# Reading an acidic helix: a two-helix minibinder against a cyanobacterial STAS/SEC14 domain

The surface covered here runs along one long target helix, from Thr93 to Arg112. One part of it is acidic, with Glu94, Glu97, Glu105 and Glu109. Beside these lie small and greasy residues: Ala101, Ile104 and Ala108. Leu118, Met122 and the chain end around Ile131 add further nonpolar surface, while Arg76, His86 and Arg87 form a more basic patch. The target is a STAS/SEC14 domain-containing protein from Cyanophyceae.

Target sequence: MSTVKVEVQLSSEELLKAVEQLSHADLEKFVSQVISLQAQRKASRLPADEAELLIKINQGIPSDIQTIYDKLITKRQAETLTTEEHRELLGLTEQMEKLQAQRIEYLAELARLRGISLTVLMENLGIQTQIYV

The binder is a 67-residue minibinder made of two helices joined by an acidic loop.

Starting design: MKEAIRKVVYISYNFYRRFVNFVRKPFKKKSDDDDDDDDEELDDVLIRLRMLFFRVLIILIELLLNA

In the starting model, binder helix 1 faces the acidic stripe. Its Arg17 forms salt bridges with target Glu94 and Glu97, and Tyr13 and Tyr16 sit close by. Helix 2 supplies Phe54, Leu57, Ile58 and Ile61 for the nonpolar surface, Arg50 for Glu97, and Glu62 for the turn at Ser117 to Thr119.

Structures and binding effects alike are computed here; nothing has been measured at the bench. Each mutant is compared with the parent, the best design so far, and replaces it only if predicted to bind better.

## 1. Val20→Arg and Met51→Ile

Two changes are made to the binder: Val20→Arg on helix 1 and Met51→Ile on helix 2. The predicted outcome for binding is no real change, so the parent stays.

Neither original side chain has a lasting target contact. In the mutant, Arg20 forms salt bridges with target Glu94 and Glu97, and Ile51 rests against Ile131. But the binder's Arg17 gives up its own salt bridge with Glu97. The new positive charge suits this acidic spot, yet it may partly replace an attraction that was already there.

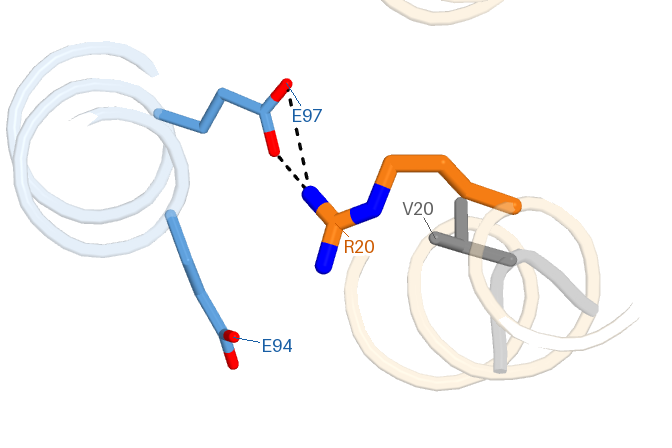
Close-up of Val20→Arg beside target Glu94 and Glu97, with the old side chain in gray, the new one in orange and the target's residues in blue. Here and below, any dashes link polar atoms that lie close in one sampled model; only those that persist from model to model count as bonds in the text.

## 2. Asp39→Gln and Ile61→Leu

Computed for Asp39→Gln with Ile61→Leu, both on helix 2: tighter binding to the target. This mutant becomes the parent.

Asp39 has no lasting contact, and Gln39 only grazes target His86. Leu61 keeps Ile61's nonpolar neighbors, Ala108 and Leu118. Nearby, Glu62 trades its hydrogen bonds with Thr119 for one with Ser117, while keeping its bond to the backbone of Leu118. These modest shifts don't clearly explain the gain, and the two substitutions can't be separated.

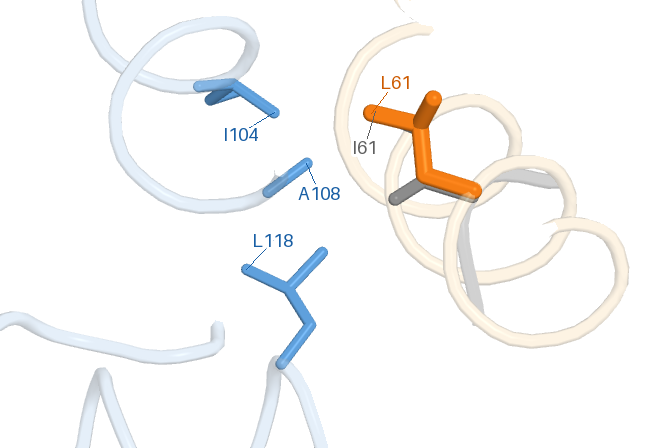
Close-up of Ile61→Leu with target Ile104, Ala108 and Leu118.

## 3. Tyr13→Glu, Arg24→Val and Phe54→His

Predicted binding by the mutant carrying Tyr13→Glu, Arg24→Val and Phe54→His trails the parent's by a wide margin. The parent is kept.

In the parent, Tyr13 on helix 1 hydrogen-bonds to target Glu97 and lies against Lys98. Arg24, farther along that helix, touches Leu90. Phe54 on helix 2 covers Glu97, Gln100, Ala101 and Ile104. The mutant's placement on the target is too uncertain for its new contacts to be read. One plausible problem is Glu13, which would bring negative charge to a site next to Glu97.

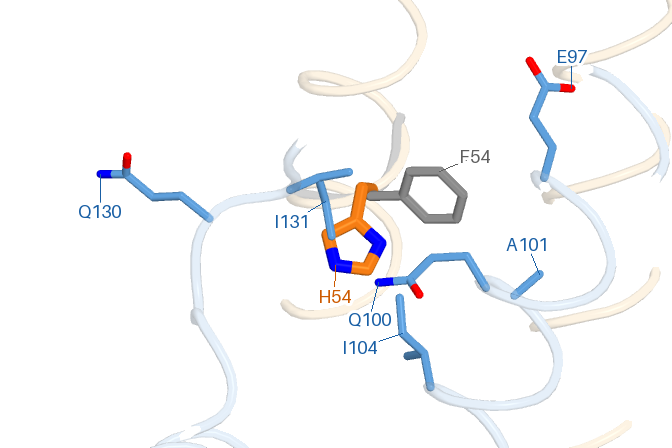
Close-up of Phe54→His, with the variant laid onto the earlier design's pose, near target Glu97, Gln100, Ala101, Ile104, Gln130 and Ile131.

## 4. Arg6→Lys, Asp36→Asn and Arg50→Glu

In silico, the affinity of the Arg6→Lys, Asp36→Asn, Arg50→Glu mutant declines relative to the parent, which remains in place.

On helix 1, Lys6 keeps Arg6's contact with target Glu105. At the start of helix 2, Asn36 removes a negative charge that sat near Glu79, and comes lightly near Leu81. Midway along helix 2, Arg50 had a salt bridge with Glu97; Glu50 instead sets one negative charge beside another. That repulsion is a likely contributor, even though Met51 and Ile58 gain contacts with Tyr132 and Thr129.

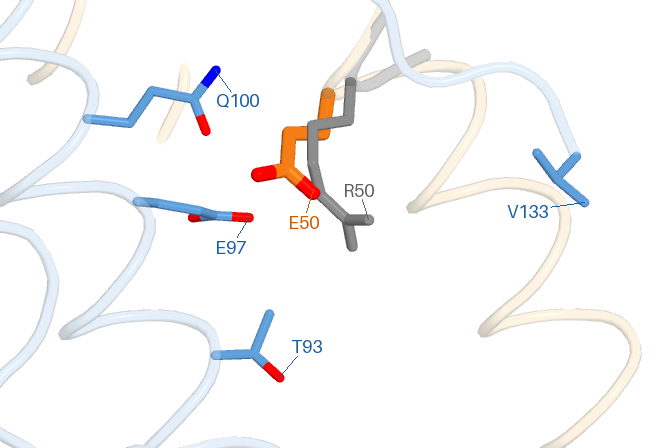
Close-up of Arg50→Glu with target Thr93, Glu97, Gln100 and Val133.

## 5. Arg6→Lys, Met51→Gly and Glu62→Ile

Put simply, combining Arg6→Lys, Met51→Gly and Glu62→Ile is predicted to make this binder stick to the target far less tightly. The parent stays.

Lys6 again holds its place against target Glu105. On helix 2, Met51 had rested on Ile131, whereas Gly51 comes only faintly near Tyr132. Toward the end of that helix, Glu62 had hydrogen bonds to Ser117 and to the backbone of Leu118; Ile62 keeps only a nonpolar contact with Leu118. An aliphatic side chain can't replace those hydrogen bonds, which probably costs binding, though the glycine may matter too.

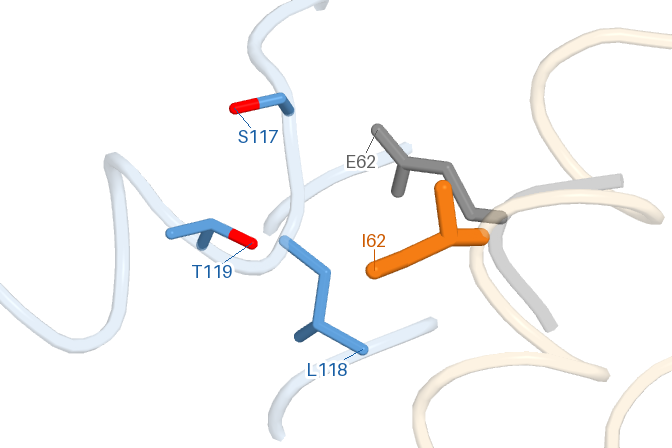
Close-up of Glu62→Ile with target Ser117, Leu118 and Thr119.

## 6. Ile47→Leu, Glu62→Val and Leu65→Ala

Three changes are made to helix 2: Ile47→Leu, Glu62→Val and Leu65→Ala. The predicted outcome for binding is a steep decline, and the parent is retained.

Before the change, Ile47 is only marginally in reach of target Val133. Glu62 hydrogen-bonds at Ser117 and Leu118, and Leu65 lies against Ala108 and Arg112. The mutant's pose is too unsure to show what replaces these contacts. Val62 cannot hydrogen-bond through its side chain, a likely part of the loss, while Ala65 also offers less nonpolar surface.

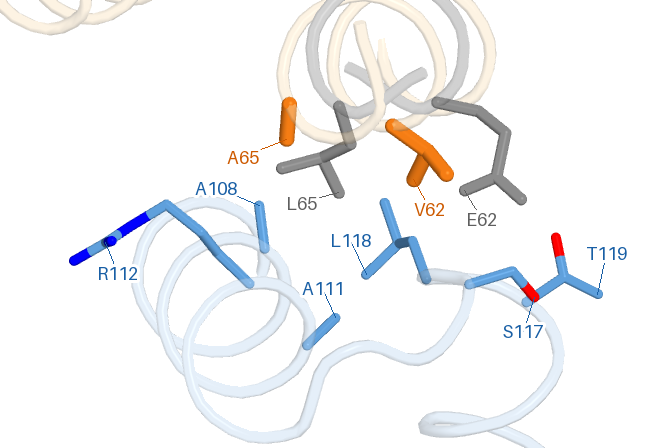
Close-up of Glu62→Val and Leu65→Ala, with the variant laid onto the earlier design's pose, near target Ala108, Ala111, Arg112, Ser117, Leu118 and Thr119.

## 7. Lys2→Asn, Arg17→Asn and Arg24→Gly

Computed for Lys2→Asn, Arg17→Asn and Arg24→Gly, all on helix 1: much weaker binding to the target. The parent is unchanged.

Asn2 still touches target Glu109, as Lys2 did. Arg17 had salt bridges with Glu94 and Glu97, but Asn17 merely brushes Glu94. Gly24 loses Arg24's contact with Leu90. Ile5 gains a contact with Arg112, evidently not enough to compensate in the prediction. Removing positive charge opposite two glutamates is a reasonable suspect, but the trio doesn't isolate it.

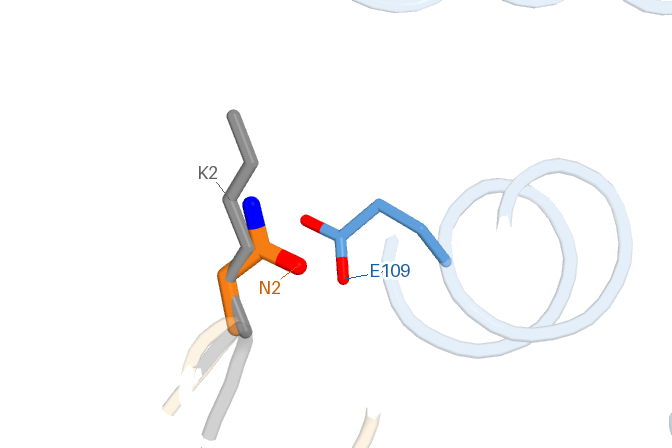
Close-up of Lys2→Asn with target Glu109.

## 8. Arg24→Ile, Asp33→Glu and Ile47→Tyr

Predicted binding by the mutant with Arg24→Ile, Asp33→Glu and Ile47→Tyr surpasses the parent's. All three substitutions are carried forward.

Ile24, on helix 1, gives up Arg24's contact with target Leu90. In the loop, neither Asp33 nor Glu33 makes a lasting contact. On helix 2, Ile47 hardly reached Val133, while Tyr47 rests against Tyr132. Asp43 also gains a hydrogen bond to His86, and Ile58 a contact with Thr129. The larger aromatic side chain at position 47 may help, but its effect isn't isolated.

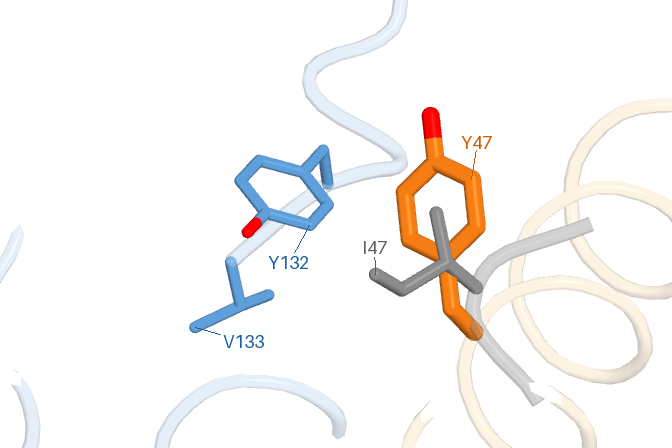
Close-up of Ile47→Tyr with target Tyr132 and Val133.

## 9. Lys2→Arg, Val9→Gly and Glu62→His

In silico, the affinity of the Lys2→Arg, Val9→Gly, Glu62→His mutant declines sharply relative to the parent, which stays.

In the parent, Lys2 touches target Glu109 near the start of helix 1. Val9, one of that helix's nonpolar contacts, sits against Ala101 and Glu105. On helix 2, Glu62 hydrogen-bonds to the backbone of Leu118. The mutant has no reliable pose to compare. Gly9 has no side chain with which to fill Val9's place, which may be part of the damage.

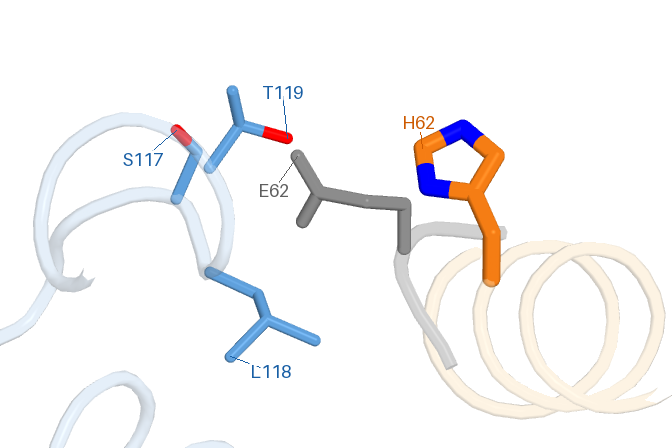
Close-up of Glu62→His, with the variant laid onto the earlier design's pose, near target Ser117, Leu118 and Thr119.

## 10. Arg50→Leu and Leu65→Ile

Put simply, Arg50→Leu together with Leu65→Ile is predicted to make this binder stick to the target much less tightly. The parent holds its place.

Both positions are on helix 2. Arg50 forms a salt bridge with target Glu97 and also touches Ile131; Leu65 lies against Arg112. The new contacts can't be read, because the predicted placement is unreliable. Leu50 has no charge to pair with Glu97, a probable cost, but the contribution of Ile65 is unknown.

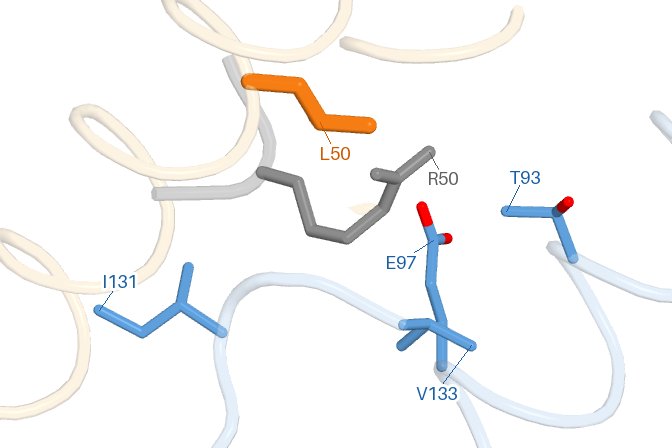
Close-up of Arg50→Leu, with the variant laid onto the earlier design's pose, near target Thr93, Glu97, Ile131 and Val133.

## 11. Phe54→Leu, Glu62→Asp and Leu65→Phe

Three changes are made along helix 2: Phe54→Leu, Glu62→Asp and Leu65→Phe. The predicted outcome for binding is a decline, so the parent stays.

Phe54 spans target Glu97, Gln100, Ala101, Ile104 and Ile131, while Leu54 retains only Gln100 and Ile104. Asp62 keeps the hydrogen bond to the backbone of Leu118 and adds bonds with Thr119. Phe65 loses Leu65's contact with Arg112. The smaller, non-aromatic side chain at position 54 plausibly hurts, since it covers less of the surface.

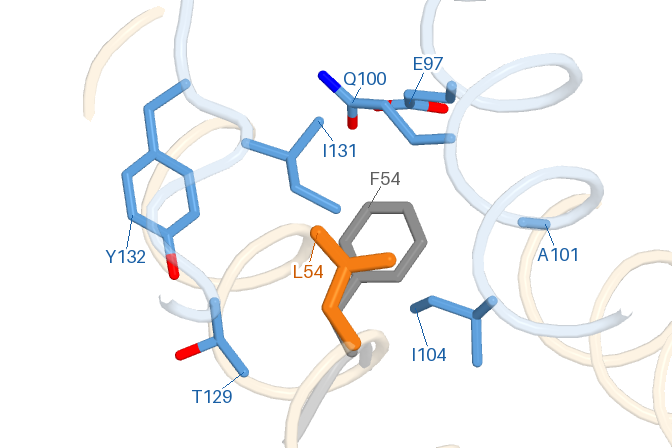
Close-up of Phe54→Leu with target Glu97, Gln100, Ala101, Ile104, Thr129, Ile131 and Tyr132.

## 12. Ile24→Met and Asp36→Asn

Computed for Ile24→Met with Asp36→Asn: essentially unaltered binding to the target. The parent is kept.

On helix 1, Met24 only skims target Leu90, where Ile24 had no lasting contact. At the start of helix 2, Asp36 sat near Glu79, both negatively charged. Neutral Asn36 hydrogen-bonds to the backbone of Glu79 instead, and neighboring Gln39 does the same with Leu81. These look like improvements, yet the prediction doesn't reward them; the contacts don't say why.

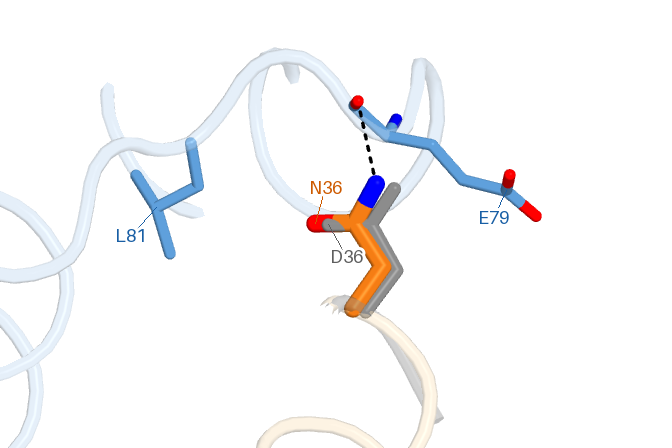
Close-up of Asp36→Asn with target Glu79 and Leu81.

## 13. Lys2→Arg, Tyr47→Ile and Leu57→Met

Predicted binding by the mutant with Lys2→Arg, Tyr47→Ile and Leu57→Met trails the parent's. Nothing is carried forward.

Arg2 keeps Lys2's contact with target Glu109 on helix 1. On helix 2, Met57 keeps Leu57's contact with Ile104 and adds Ala101. Ile47 restores the starting residue, exchanging Tyr47's contact with Tyr132 for one with Val133, and Ile58 loses Thr129. Losing the aromatic side chain at position 47 is a possible cause, consistent with the earlier gain when it arrived.

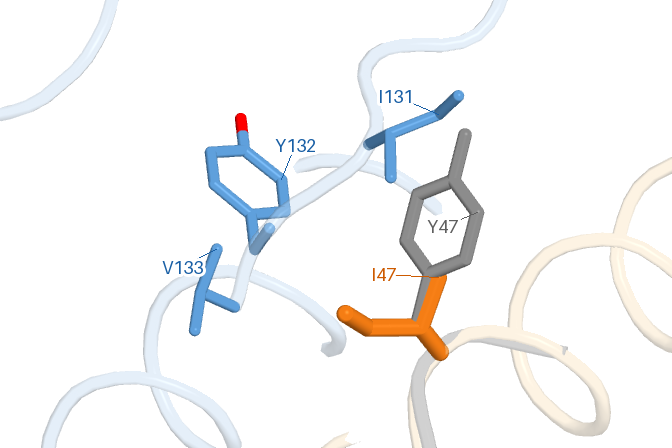
Close-up of Tyr47→Ile with target Ile131, Tyr132 and Val133.

## 14. Asp36→Asn and Gln39→Asn

In silico, the affinity of the Asp36→Asn, Gln39→Asn mutant is about on par with the parent's, and the parent remains.

Both residues sit near the start of helix 2. Asn36 no longer places a negative charge near target Glu79, but finds no lasting contact of its own. Asn39 still touches His86, just as Gln39 did. Both 39 side chains are polar and uncharged, which fits the small effect.

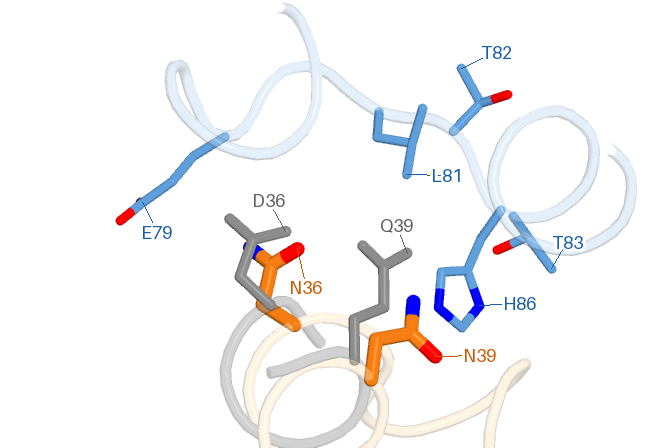
Close-up of Gln39→Asn and Asp36→Asn with target Glu79, Leu81, Thr82, Thr83 and His86.

## 15. Tyr13→Phe, Val20→Arg and Pro26→Glu

Put simply, Tyr13→Phe, Val20→Arg and Pro26→Glu together are predicted to make this binder stick to the target more tightly. The mutant becomes the new parent.

All three lie on helix 1. Phe13 loses Tyr13's hydrogen bond to the backbone of target Glu94, but keeps its contacts with Glu97 and Lys98 and adds Ala101. Arg20 forms salt bridges with Glu94 and Glu97 and hydrogen-bonds to the backbone of Leu90, while Arg17 loses its salt bridge with Glu97. Neither Pro26 nor Glu26 makes a lasting contact. Arg20's charge suits the acidic site, but credit stays shared: the same substitution came with no clear change earlier.

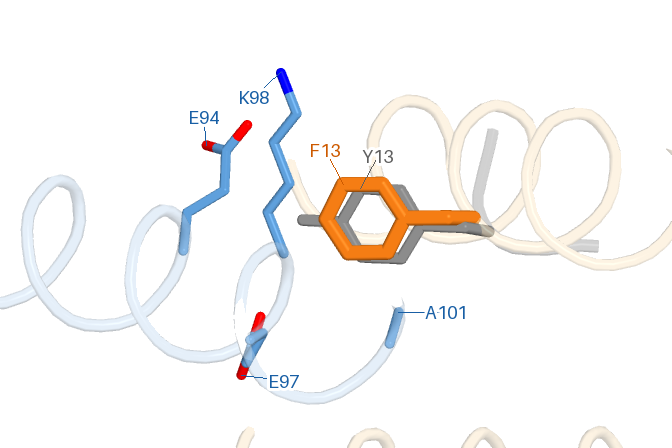
Close-up of Tyr13→Phe with target Glu94, Glu97, Lys98 and Ala101.

## 16. Glu40→Asp, Arg50→Met and Leu61→Lys

Three changes are made to helix 2: Glu40→Asp, Arg50→Met and Leu61→Lys. The predicted outcome for binding is a severe decline, and the parent stands.

In the parent, Glu40 is only faintly in contact with target Arg76. Arg50 has its salt bridge with Glu97 and touches Ile131, and Leu61 sits against Ala108 and Leu118. The mutant's pose is too uncertain to interpret. Lys61 would put a charge where the neighbors are nonpolar, a likely penalty, and Met50 can't restore the lost salt bridge.

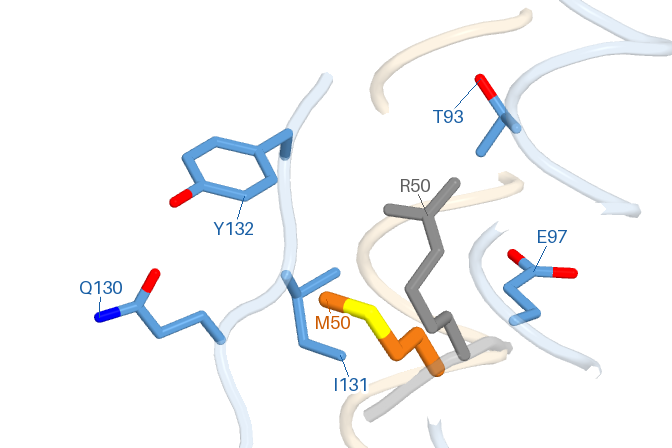
Close-up of Arg50→Met, with the variant laid onto the earlier design's pose, near target Thr93, Glu97, Gln130, Ile131 and Tyr132.

## The best design

The overall best is the mutant from trial 15, predicted to bind far better than the starting design. It carries Tyr13→Phe, Val20→Arg, Arg24→Ile, Pro26→Glu, Asp33→Glu, Asp39→Gln, Ile47→Tyr and Ile61→Leu.

Final design: MKEAIRKVVYISFNFYRRFRNFVIKEFKKKSDEDDDDDQEELDDVLYRLRMLFFRVLIILLELLLNA

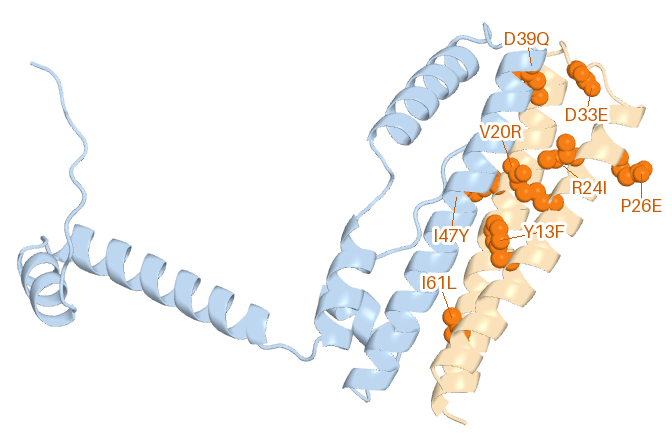
The whole final complex, with the target in pale blue, the binder in pale orange and the side chains that differ from the start as orange spheres.

## What this target wants from a binder

The predictions favor positive charge facing target Glu94 and Glu97. Binder Arg50 is the clearest case: glutamate, leucine and methionine there all appear in weaker mutants, though always with other changes. Arg17 and Arg20 serve the same acidic patch, and may partly substitute for each other.

Along the nonpolar strip, the predictions favor a broad aromatic at position 54, where histidine and leucine both accompany losses. Position 61 seems to want an aliphatic residue, not lysine, and leucine is the safest choice at 65. Position 13 accepts tyrosine or phenylalanine, while glutamate appears only in a failing trio. Tyrosine looks preferable to isoleucine at 47, and glycine is best avoided at 9.

Near Ser117 to Thr119, glutamate at position 62 is the best supported choice. Isoleucine, valine and histidine all accompany large losses. Even aspartate, which keeps hydrogen bonds there, sits in a weaker mutant, so its own effect is unclear.

The edge near Glu79 and His86 is more forgiving: asparagine at 36, and glutamine or asparagine at 39, are tolerated. The broad lesson is to match charge at the glutamates, keep the center greasy and well filled, and not expect every added contact to improve the prediction.